# Fitting a minibinder to the helices of an EthD domain

How does a small protein cover a surface where oily and charged side chains lie close together? Our site, on an EthD domain-containing protein from Sphingomonadaceae, is a set of helices carrying valine, leucine and methionine alongside lysine, arginine and acidic residues. Covering hydrocarbon is generally favorable, but covering a charge strips away water that something must replace.

The target sequence is: MMFKVMWLMKRKAGTSMQDLIDYYESTHSVLGAKLFKENNFRPVKYMRKYLHPMGDPMSEGENSRETEPEYDVAMEMWFHSREDFDRLVEFASSEAVADMIIADERRFLDRERRAVFILEEHETHFG

The starting binder, 88 residues long, is: GFLELVAKNKGGLKEEVRKEAAKLQKLVDKLRAKVEGAKEDPSAASPEQVHIYKAIEQLSKNGEEELEAGNFDAVEDTVKQIKRLLAN

Folding the sequences together gives this model.
């Protein structure tokens, strides 16, 4: 059973969704991947899922929103175990590493608008 | 570019940061040469090296803006981030 964590995050005020995608993919995720590889913290997956709003086809009223969504990206990391995740967190929480990660996040994210979840998945099999 | 400007900065930045930037510039030059060579011979650089170099380009743009604004704490953070990307 995989251990899966999700961060919901909002882009920095005054930036576009494309600005978020461009920076996260070109720079921040590369920094993250380098840190994971060099310190033997190998997640099974490191994913950024960008959240593009759409109308709810099952809505009983008008669902089209011109207002800003609460979050723009769901970042997921998957690990073989909780223990593997805990080791990464311990490393990333060291002062030198944490400061570096936080400094880069402030360039493109609103660090005041984030939420973190452990994912519990239930699946229907069609076959 | 950014690391050269940091290495030659005459005020606001610690000497250790300036010396680090000079060392890092040499490593970036080597990586740049590999990435540029990959335009003609794709085997000259790995996909990872290309991604790292592109990240360094973006960080360098960030750093130049930070340096122009006199935000020396941010400049130091940017140097550290480039150093991390270049670590083996």
């Amino acid at each position: 059973m995989m251990f899966k964590v999700m961060w919901l995050m909002k882009r920095k005020a005054g930036t576009s969704m494309q600005d978020l995608i461009d920076y996260y993919e070109s720079t921040h995720s590369v920094l993250g991947a380098k840190l994971f590889k060099e310190n033997n913290f190998r997640p099974v997956k490191y994913m950024r899922k960008y959240l593009h709003p759409m109308g709810d086809p099952m809505s009983e009223g008008e669902n089209s929103r011109e207002t800003e969504p609460e979050y723009d990206v769901a970042m997921e990391m998957w690990f073989h175990s909780r223990e593997d995740f805990d080791r990464l967190v311990e490393f990333a929480s060291s002062e030198a590493v944490a400061d570096m990660i936080i400094a880069d996040e402030r360039r493109f994210l609103d660090r005041e608008r984030r939420a973190v979840f452990i994912l519990e998945e239930h699946e229907t099999h069609f076959g | 570019g950014f690391l050269e400007l940091v290495a030659k900065n005459k005020g606001g930045l610690k000497e250790e940061v300036r010396k680090e930037a000079a060392k890092l510039q040499k490593l970036v030059d080597k990586l740049r040469a590999k990435v540029e060579g990959a335009k003609e011979d794709p085997s000259a650089a790995s996909p990872e090296q290309v991604h790292i170099y592109k990240a360094i380009e973006q960080l360098s743009k960030n750093g130049e803006e930070e340096l122009e604004a006199g935000n020396f704490d941010a400049v130091e953070d940017t140097v550290k981030q480039i150093k991390r990307l270049l670590a083996n």

All structures and outcomes here are computed from a model, so they are plausible but untested by experiment.

The binder meets the target mainly through its third and fourth helices. We compare each design with the parent, meaning the best design so far, and every replacement is in the binder.

## 1. Glu66→Val and Gln81→Tyr

We begin with Glu66→Val and Gln81→Tyr, which together are expected to reduce affinity sharply. In the parent, Glu66 on helix 3 forms a salt bridge with the target's Arg107, while Gln81 on helix 4 hydrogen-bonds to that arginine and to the backbone of target Met100. The variant has no reliable bound structure. Losing the charge and adding a bulky ring could both contribute.

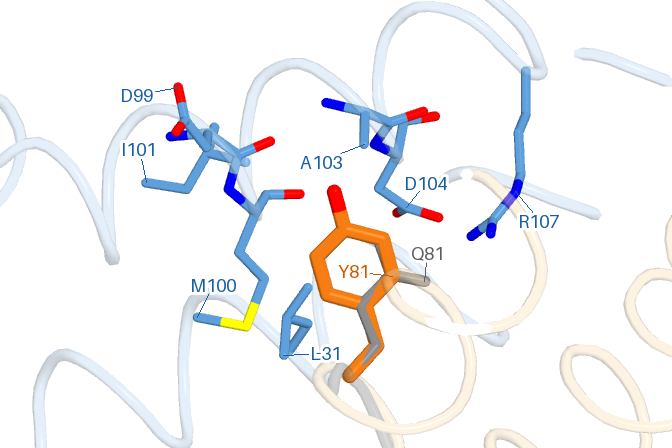
Gln81→Tyr is laid onto the parent's pose near target Met100, Asp104 and Arg107, with the old side chain gray, the new one orange and target residues blue. Only one of the repeated predictions is pictured each time, with dashes for its possible hydrogen bonds; the description keeps to bonds found in a majority of the models.

## 2. Ile52→Val and Ala55→Asn

With Ile52→Val and Ala55→Asn, both on helix 3, the modelled interaction gets much weaker. Ile52 only grazes the target's Val30 and Lys34, whereas Ala55 rests directly against that valine. The model cannot place this variant with confidence. A larger, polar amide probably suits that hydrophobic spot poorly, though the two effects are not separated.

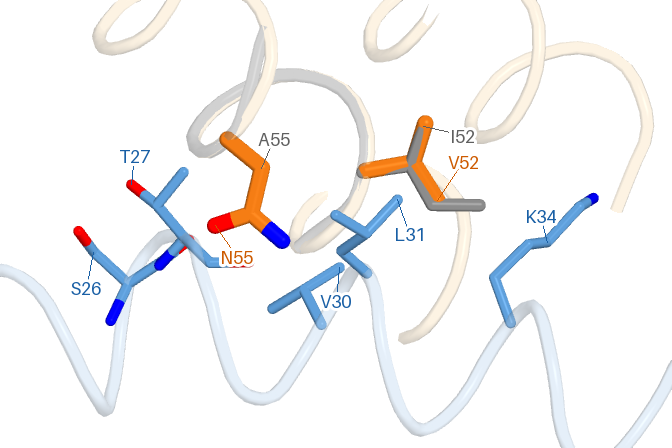
Ala55→Asn and Ile52→Val are overlaid on the parent's pose near target Val30 and Lys34.

## 3. Gln81→Asn

Gln81→Asn alone is far inferior by the score, and no dependable complex emerges. Asparagine keeps the amide but is one methylene shorter. The likely lesson is reach: glutamine extends to the target's Met100 backbone and Arg107, and the same group on a shorter stalk may fall short.

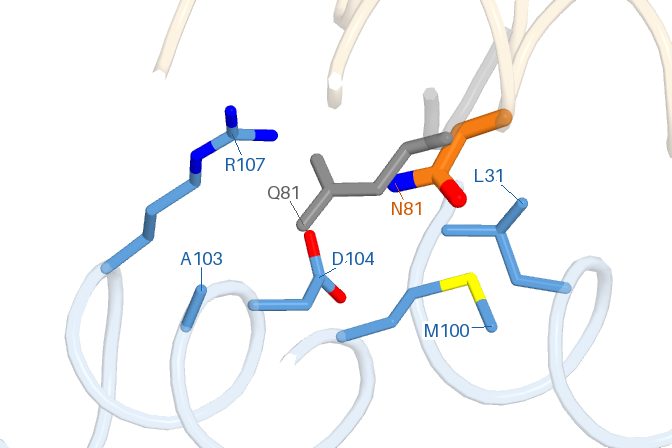
Gln81→Asn is shown with target Leu31, Met100 and Arg107.

## 4. Glu66→Asn and Thr78→Asn

Next come Glu66→Asn and Thr78→Asn, and predicted affinity falls steeply. Both original residues engage the target's Arg107, Glu66 through a salt bridge and Thr78, on helix 4, through a hydrogen bond. The variant's placement is uncertain, but disturbing two partners of one arginine plausibly leaves its charge poorly compensated.

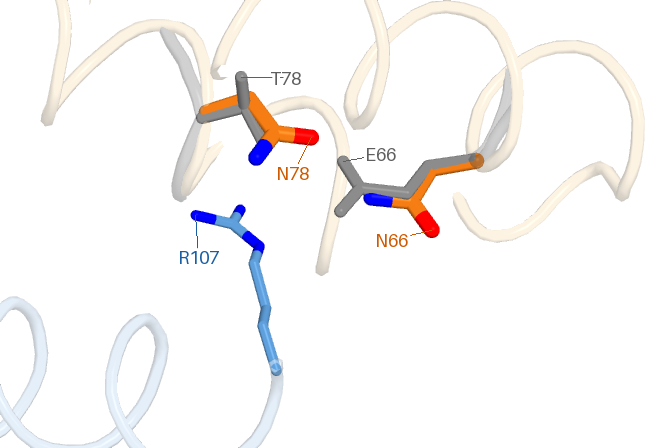
Thr78→Asn and Glu66→Asn are laid onto the parent's pose beside target Arg107.

## 5. Gln58→Lys

Gln58→Lys is expected to reduce affinity greatly. The parent's glutamine, on helix 3, lies against the target's Tyr23 and Thr27, while the lysine variant finds no convincing pose. A positive charge may be costly to shield from water against these neutral side chains.

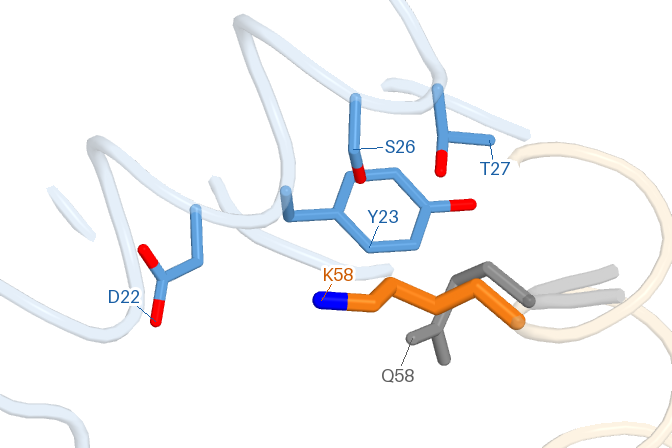
Gln58→Lys appears with target Asp22, Tyr23, Ser26 and Thr27.

## 6. Asn62→His and Leu85→Glu

Combining Asn62→His with Leu85→Glu makes the modelled interaction far weaker. Asn62 on helix 3 hydrogen-bonds to the target's Tyr23, and Leu85 on helix 4 covers the target's Val30 and Leu31. We have no trustworthy structure for the variant. A carboxylate on that oily patch is a natural suspect, but histidine may share the blame.

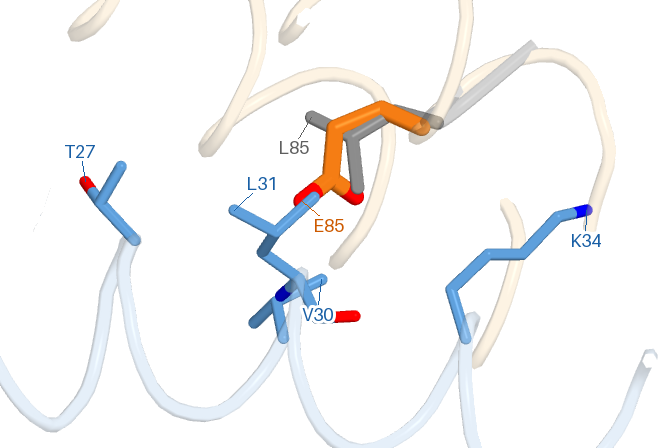
Leu85→Glu is overlaid on the parent's pose near target Val30, Leu31 and Lys34.

## 7. His51→Ala

His51→Ala is superior by the score, and this design becomes the parent. Before and after, this helix 3 position only brushes the target's Ser26 and Val30. Elsewhere, the binder's Arg84 loses contact with target Leu31. These contacts do not explain the gain.

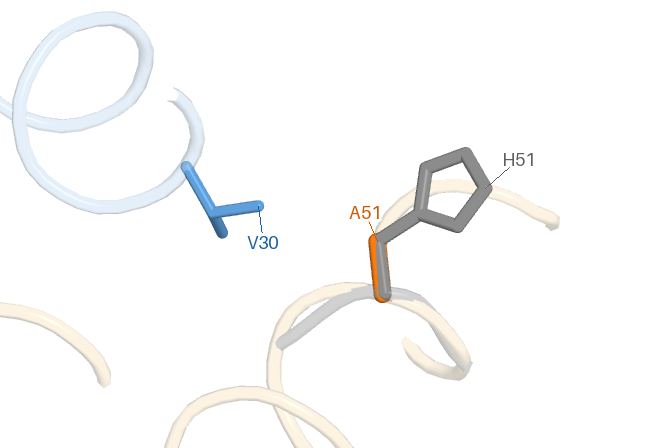
His51→Ala is shown beside target Val30.

## 8. Leu59→Ala

Leu59→Ala, also on helix 3, weakens the modelled interaction. Leucine leans on the target's Thr27, whereas alanine makes no lasting contact. The binder's Gln81 also trades its hydrogen bond to the target's Met100 backbone for one to Asp104. The shorter side chain probably leaves a gap, and Leu59 stays.

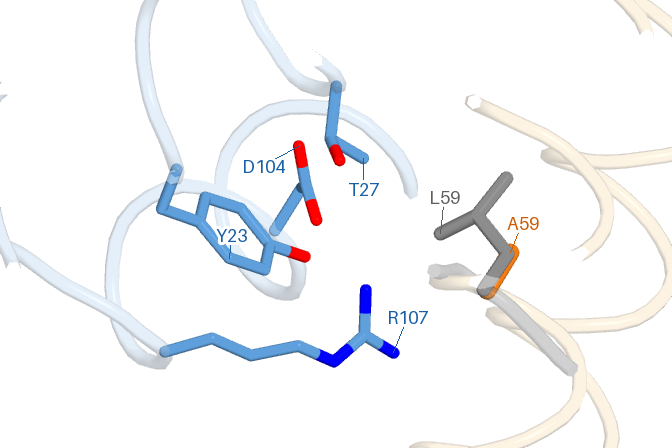
Leu59→Ala appears with target Tyr23, Thr27, Asp104 and Arg107.

## 9. Glu66→Asp and Arg84→Leu

Glu66→Asp with Arg84→Leu is expected to enhance affinity, and both carry forward. Asp66 keeps the salt bridge to target Arg107, although the binder's Thr78 and Gln81 lose their hydrogen bonds to it. On helix 4, Leu84 gives up the parent's salt bridge to target Glu38, retains contact with Leu35 and Met100, and adds Lys34. The binder's Ala87 now touches that glutamate. Better hydrophobic packing may outweigh the lost polar bonds, but neither replacement is tested alone.

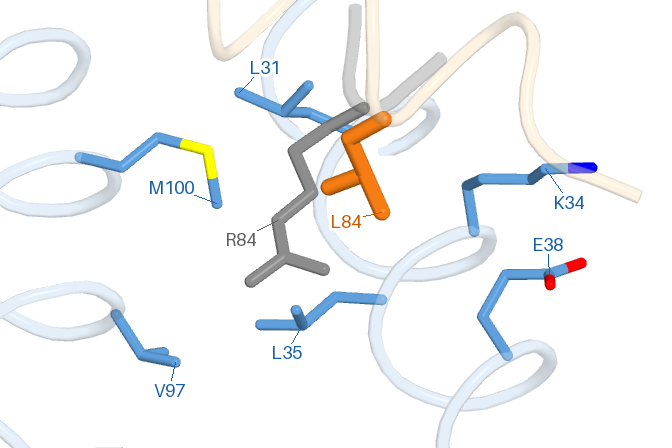
Arg84→Leu is shown among target Lys34, Leu35, Glu38 and Met100.

## 10. Ala55→Lys and Leu84→Arg

The design carrying Ala55→Lys and Leu84→Arg is far inferior by the score. In the parent, Ala55 meets target Val30 and Leu84 meets target Lys34, Leu35 and Met100; with two long cations there, the model settles on no clear complex. Earlier parents accommodate Arg84, so Lys55 is the likelier cause.

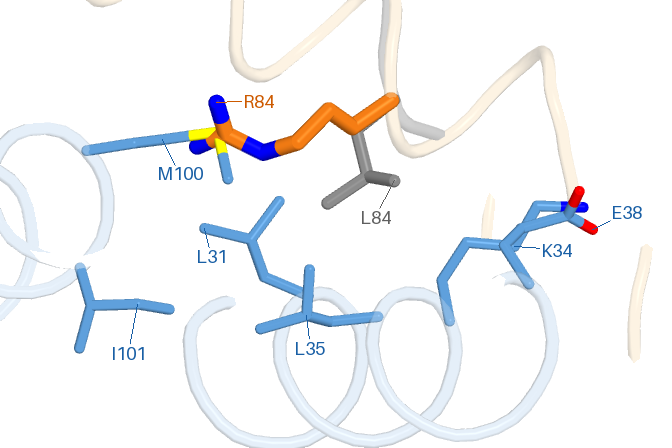
Leu84→Arg is laid onto the parent's pose near target Leu35, Glu38 and Met100.

## 11. Asn62→Trp and Leu85→Met

Asn62→Trp and Leu85→Met together are expected to reduce affinity. Tryptophan lies against the target's Tyr23 and Arg107 but lacks asparagine's hydrogen bond to the tyrosine. Methionine holds target Val30 and Leu31 but lets go of Lys34. The binder's Asp66 also loses its salt bridge to the arginine. Thr78 and Gln81 regain their hydrogen bonds to it, and Ala55 reaches target Thr27, apparently without making up the difference.

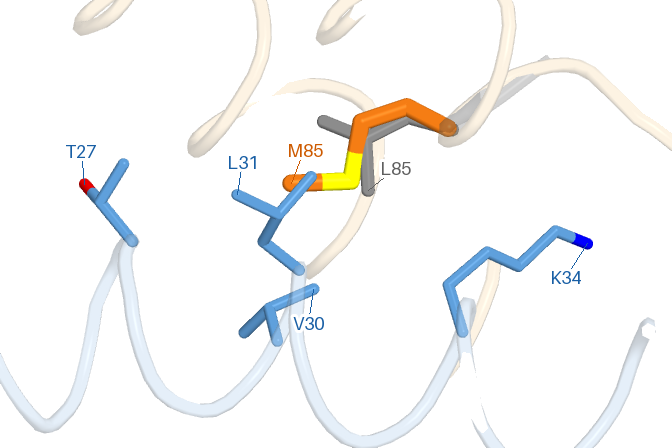
Leu85→Met appears with target Val30, Leu31 and Lys34.

## 12. Val28→Ile and Lys80→Thr

Val28→Ile with Lys80→Thr leaves predicted affinity essentially unchanged, so the parent stands. Position 28, on helix 2, has no persistent target contact in either form. On helix 4, Thr80 settles against target Met100, which Lys80 only skims. An added contact need not bring an advantage.

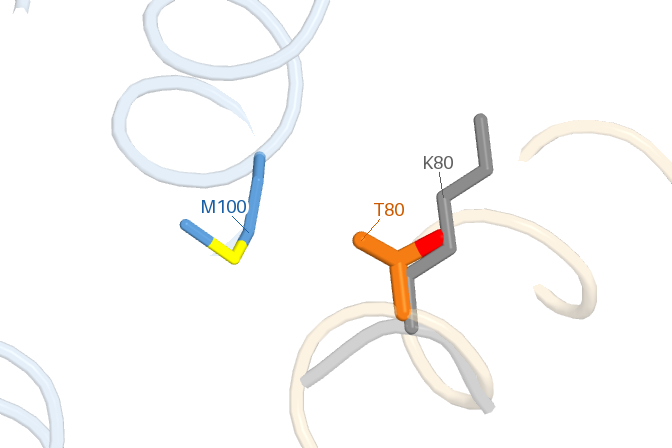
Lys80→Thr is shown beside target Met100.

## 13. Asp77→Ile and Leu84→Val

With Asp77→Ile and Leu84→Val, both on helix 4, the modelled interaction gets stronger, giving us a new parent. Asp77 touches only the target's Ala103, while isoleucine also covers Asp99 and Met100. Val84 keeps leucine's partners and adds target Leu31, and the binder's Lys80 now rests on the methionine too. The two β-branched side chains seem to fit this surface well, and removing a negative charge near target Asp99 may help. We cannot divide the credit between them.

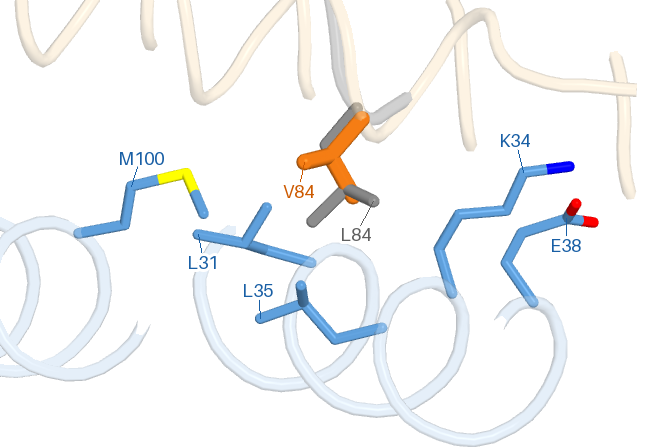
Leu84→Val is shown among target Leu31, Lys34, Leu35 and Met100.

## 14. Ala55→Leu and Leu85→Phe

A large drop in affinity is expected from Ala55→Leu with Leu85→Phe. Leu55 spreads from the target's Val30 onto Ser26 and Thr27, while Phe85 keeps target Val30 and Leu31 but loses Lys34. The binder's Gln58 and Leu59 come off target Thr27, and its Glu48 loses a salt bridge to target Lys37. The extra bulk appears to push helix 3 out of place.

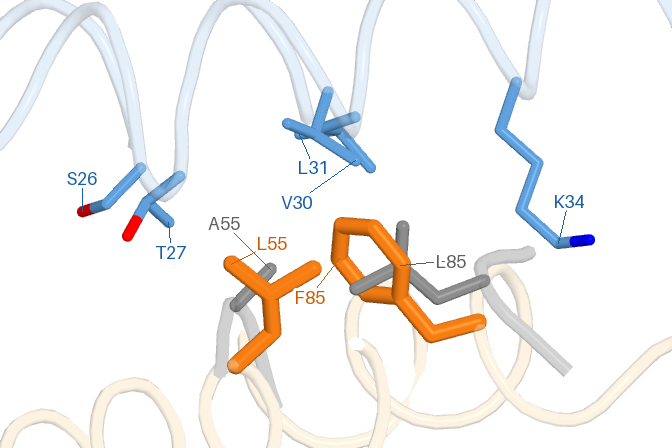
Leu85→Phe and Ala55→Leu appear with target Thr27, Val30, Leu31 and Lys34.

## 15. Ala55→Leu

Ala55→Leu by itself is far inferior by the score. Leucine touches target Thr27 as well as Val30, but the binder's Glu48 again loses its salt bridge, Val84 leaves target Lys34, and Leu85 leaves target Val30. So this replacement suffices for a large loss. Together with the asparagine and lysine designs, it suggests that position 55 has little room, whatever the polarity.

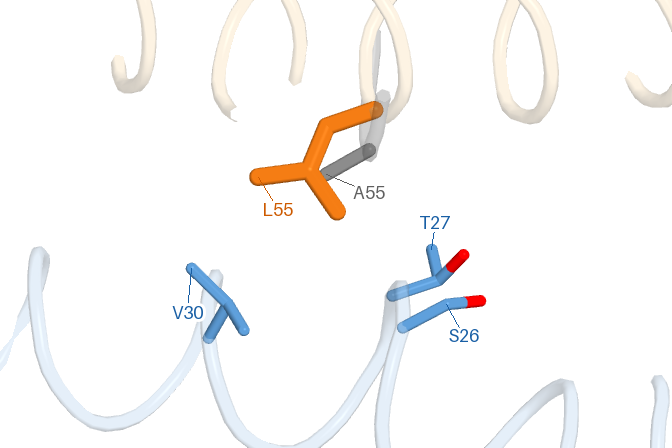
Ala55→Leu is shown with target Ser26, Thr27 and Val30.

## 16. Glu48→Gln and Asn88→Lys

Glu48→Gln and Asn88→Lys come out about level with the parent and are not kept. On helix 3, the salt bridge to target Lys37 fades to a glancing contact. The binder's terminal residue 88 hardly meets target Glu38 either way. That salt bridge seems dispensable, so its loss in the Leu55 designs is probably a symptom of poor fit.

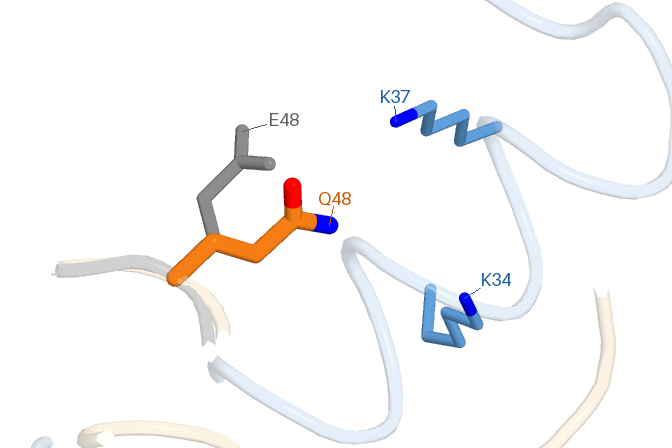
Glu48→Gln appears near target Lys34 and Lys37.

## 17. Gln58→Ile

Gln58→Ile makes no appreciable difference to the modelled interaction, and glutamine stays. Isoleucine lies against the same target residues, Tyr23 and Thr27. This position apparently needs packing more than an amide, which fits the idea that lysine's difficulty here is its charge.

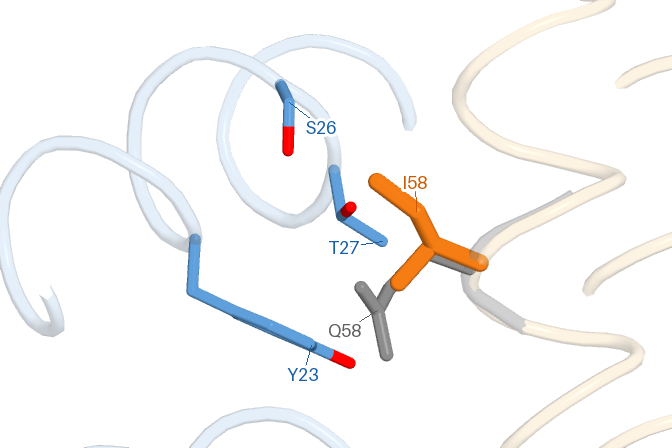
Gln58→Ile is shown with target Tyr23, Ser26 and Thr27.

## 18. Gln81→Tyr

Gln81→Tyr, now on its own, is expected to reduce affinity. Tyrosine preserves the contacts with target Leu31 and Met100, including the backbone hydrogen bond, and adds packing and a hydrogen bond at target Asp104. However, the binder's Val84 loses its hold on the methionine. The ring may gain its contacts at a neighbor's expense.

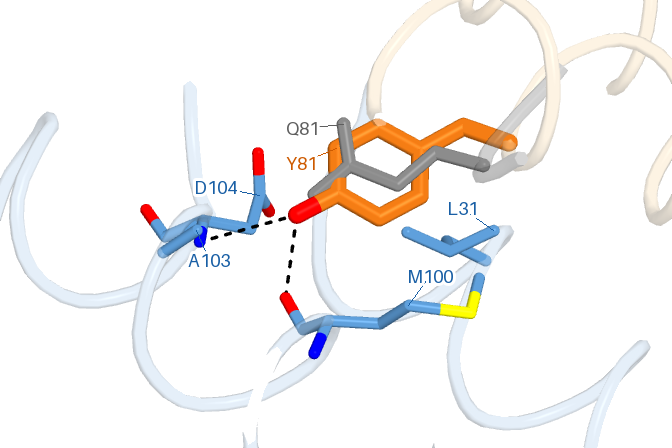
Gln81→Tyr appears with target Leu31, Met100, Ala103 and Asp104.

## What this target asks of a binder

The best design overall is design 13, which differs from the start by His51→Ala, Glu66→Asp, Asp77→Ile and Arg84→Val. It is far superior to the start by the score, and its interface is predicted with confidence.

Its sequence is: GFLELVAKNKGGLKEEVRKEAAKLQKLVDKLRAKVEGAKEDPSAASPEQVAIYKAIEQLSKNGEEDLEAGNFDAVEITVKQIKVLLAN

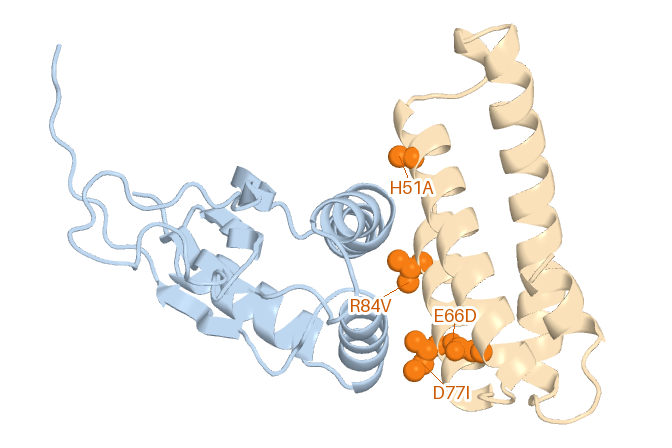
The whole final complex shows the target in pale blue, the binder in pale orange and the side chains that differ from the start as orange spheres.

The predictions favor an aliphatic face on binder helix 4. Ile77 covers the target's Asp99, Met100 and Ala103, while Val84 and Leu85 between them cover its Val30, Leu31, Lys34, Leu35 and Met100. The evidence for these three positions comes from paired replacements. In their midst, binder position 81 is best served by glutamine, which reaches the target's backbone where asparagine seems too short and tyrosine too bulky.

On helix 3, the predictions favor alanine at 51 and 55, leucine at 59 against target Thr27, and an uncharged side chain such as glutamine or isoleucine at 58. The best designs also keep two polar links, from Asn62 to target Tyr23 and from an acid at 66 to target Arg107. The charge at binder position 48 appears to matter less.

What the predictions disfavor most clearly is bulk at 55, lysine at 58 and a shortened side chain at 59 or 81. With less certainty, they also argue against putting a charge at 85 or taking one away at 66.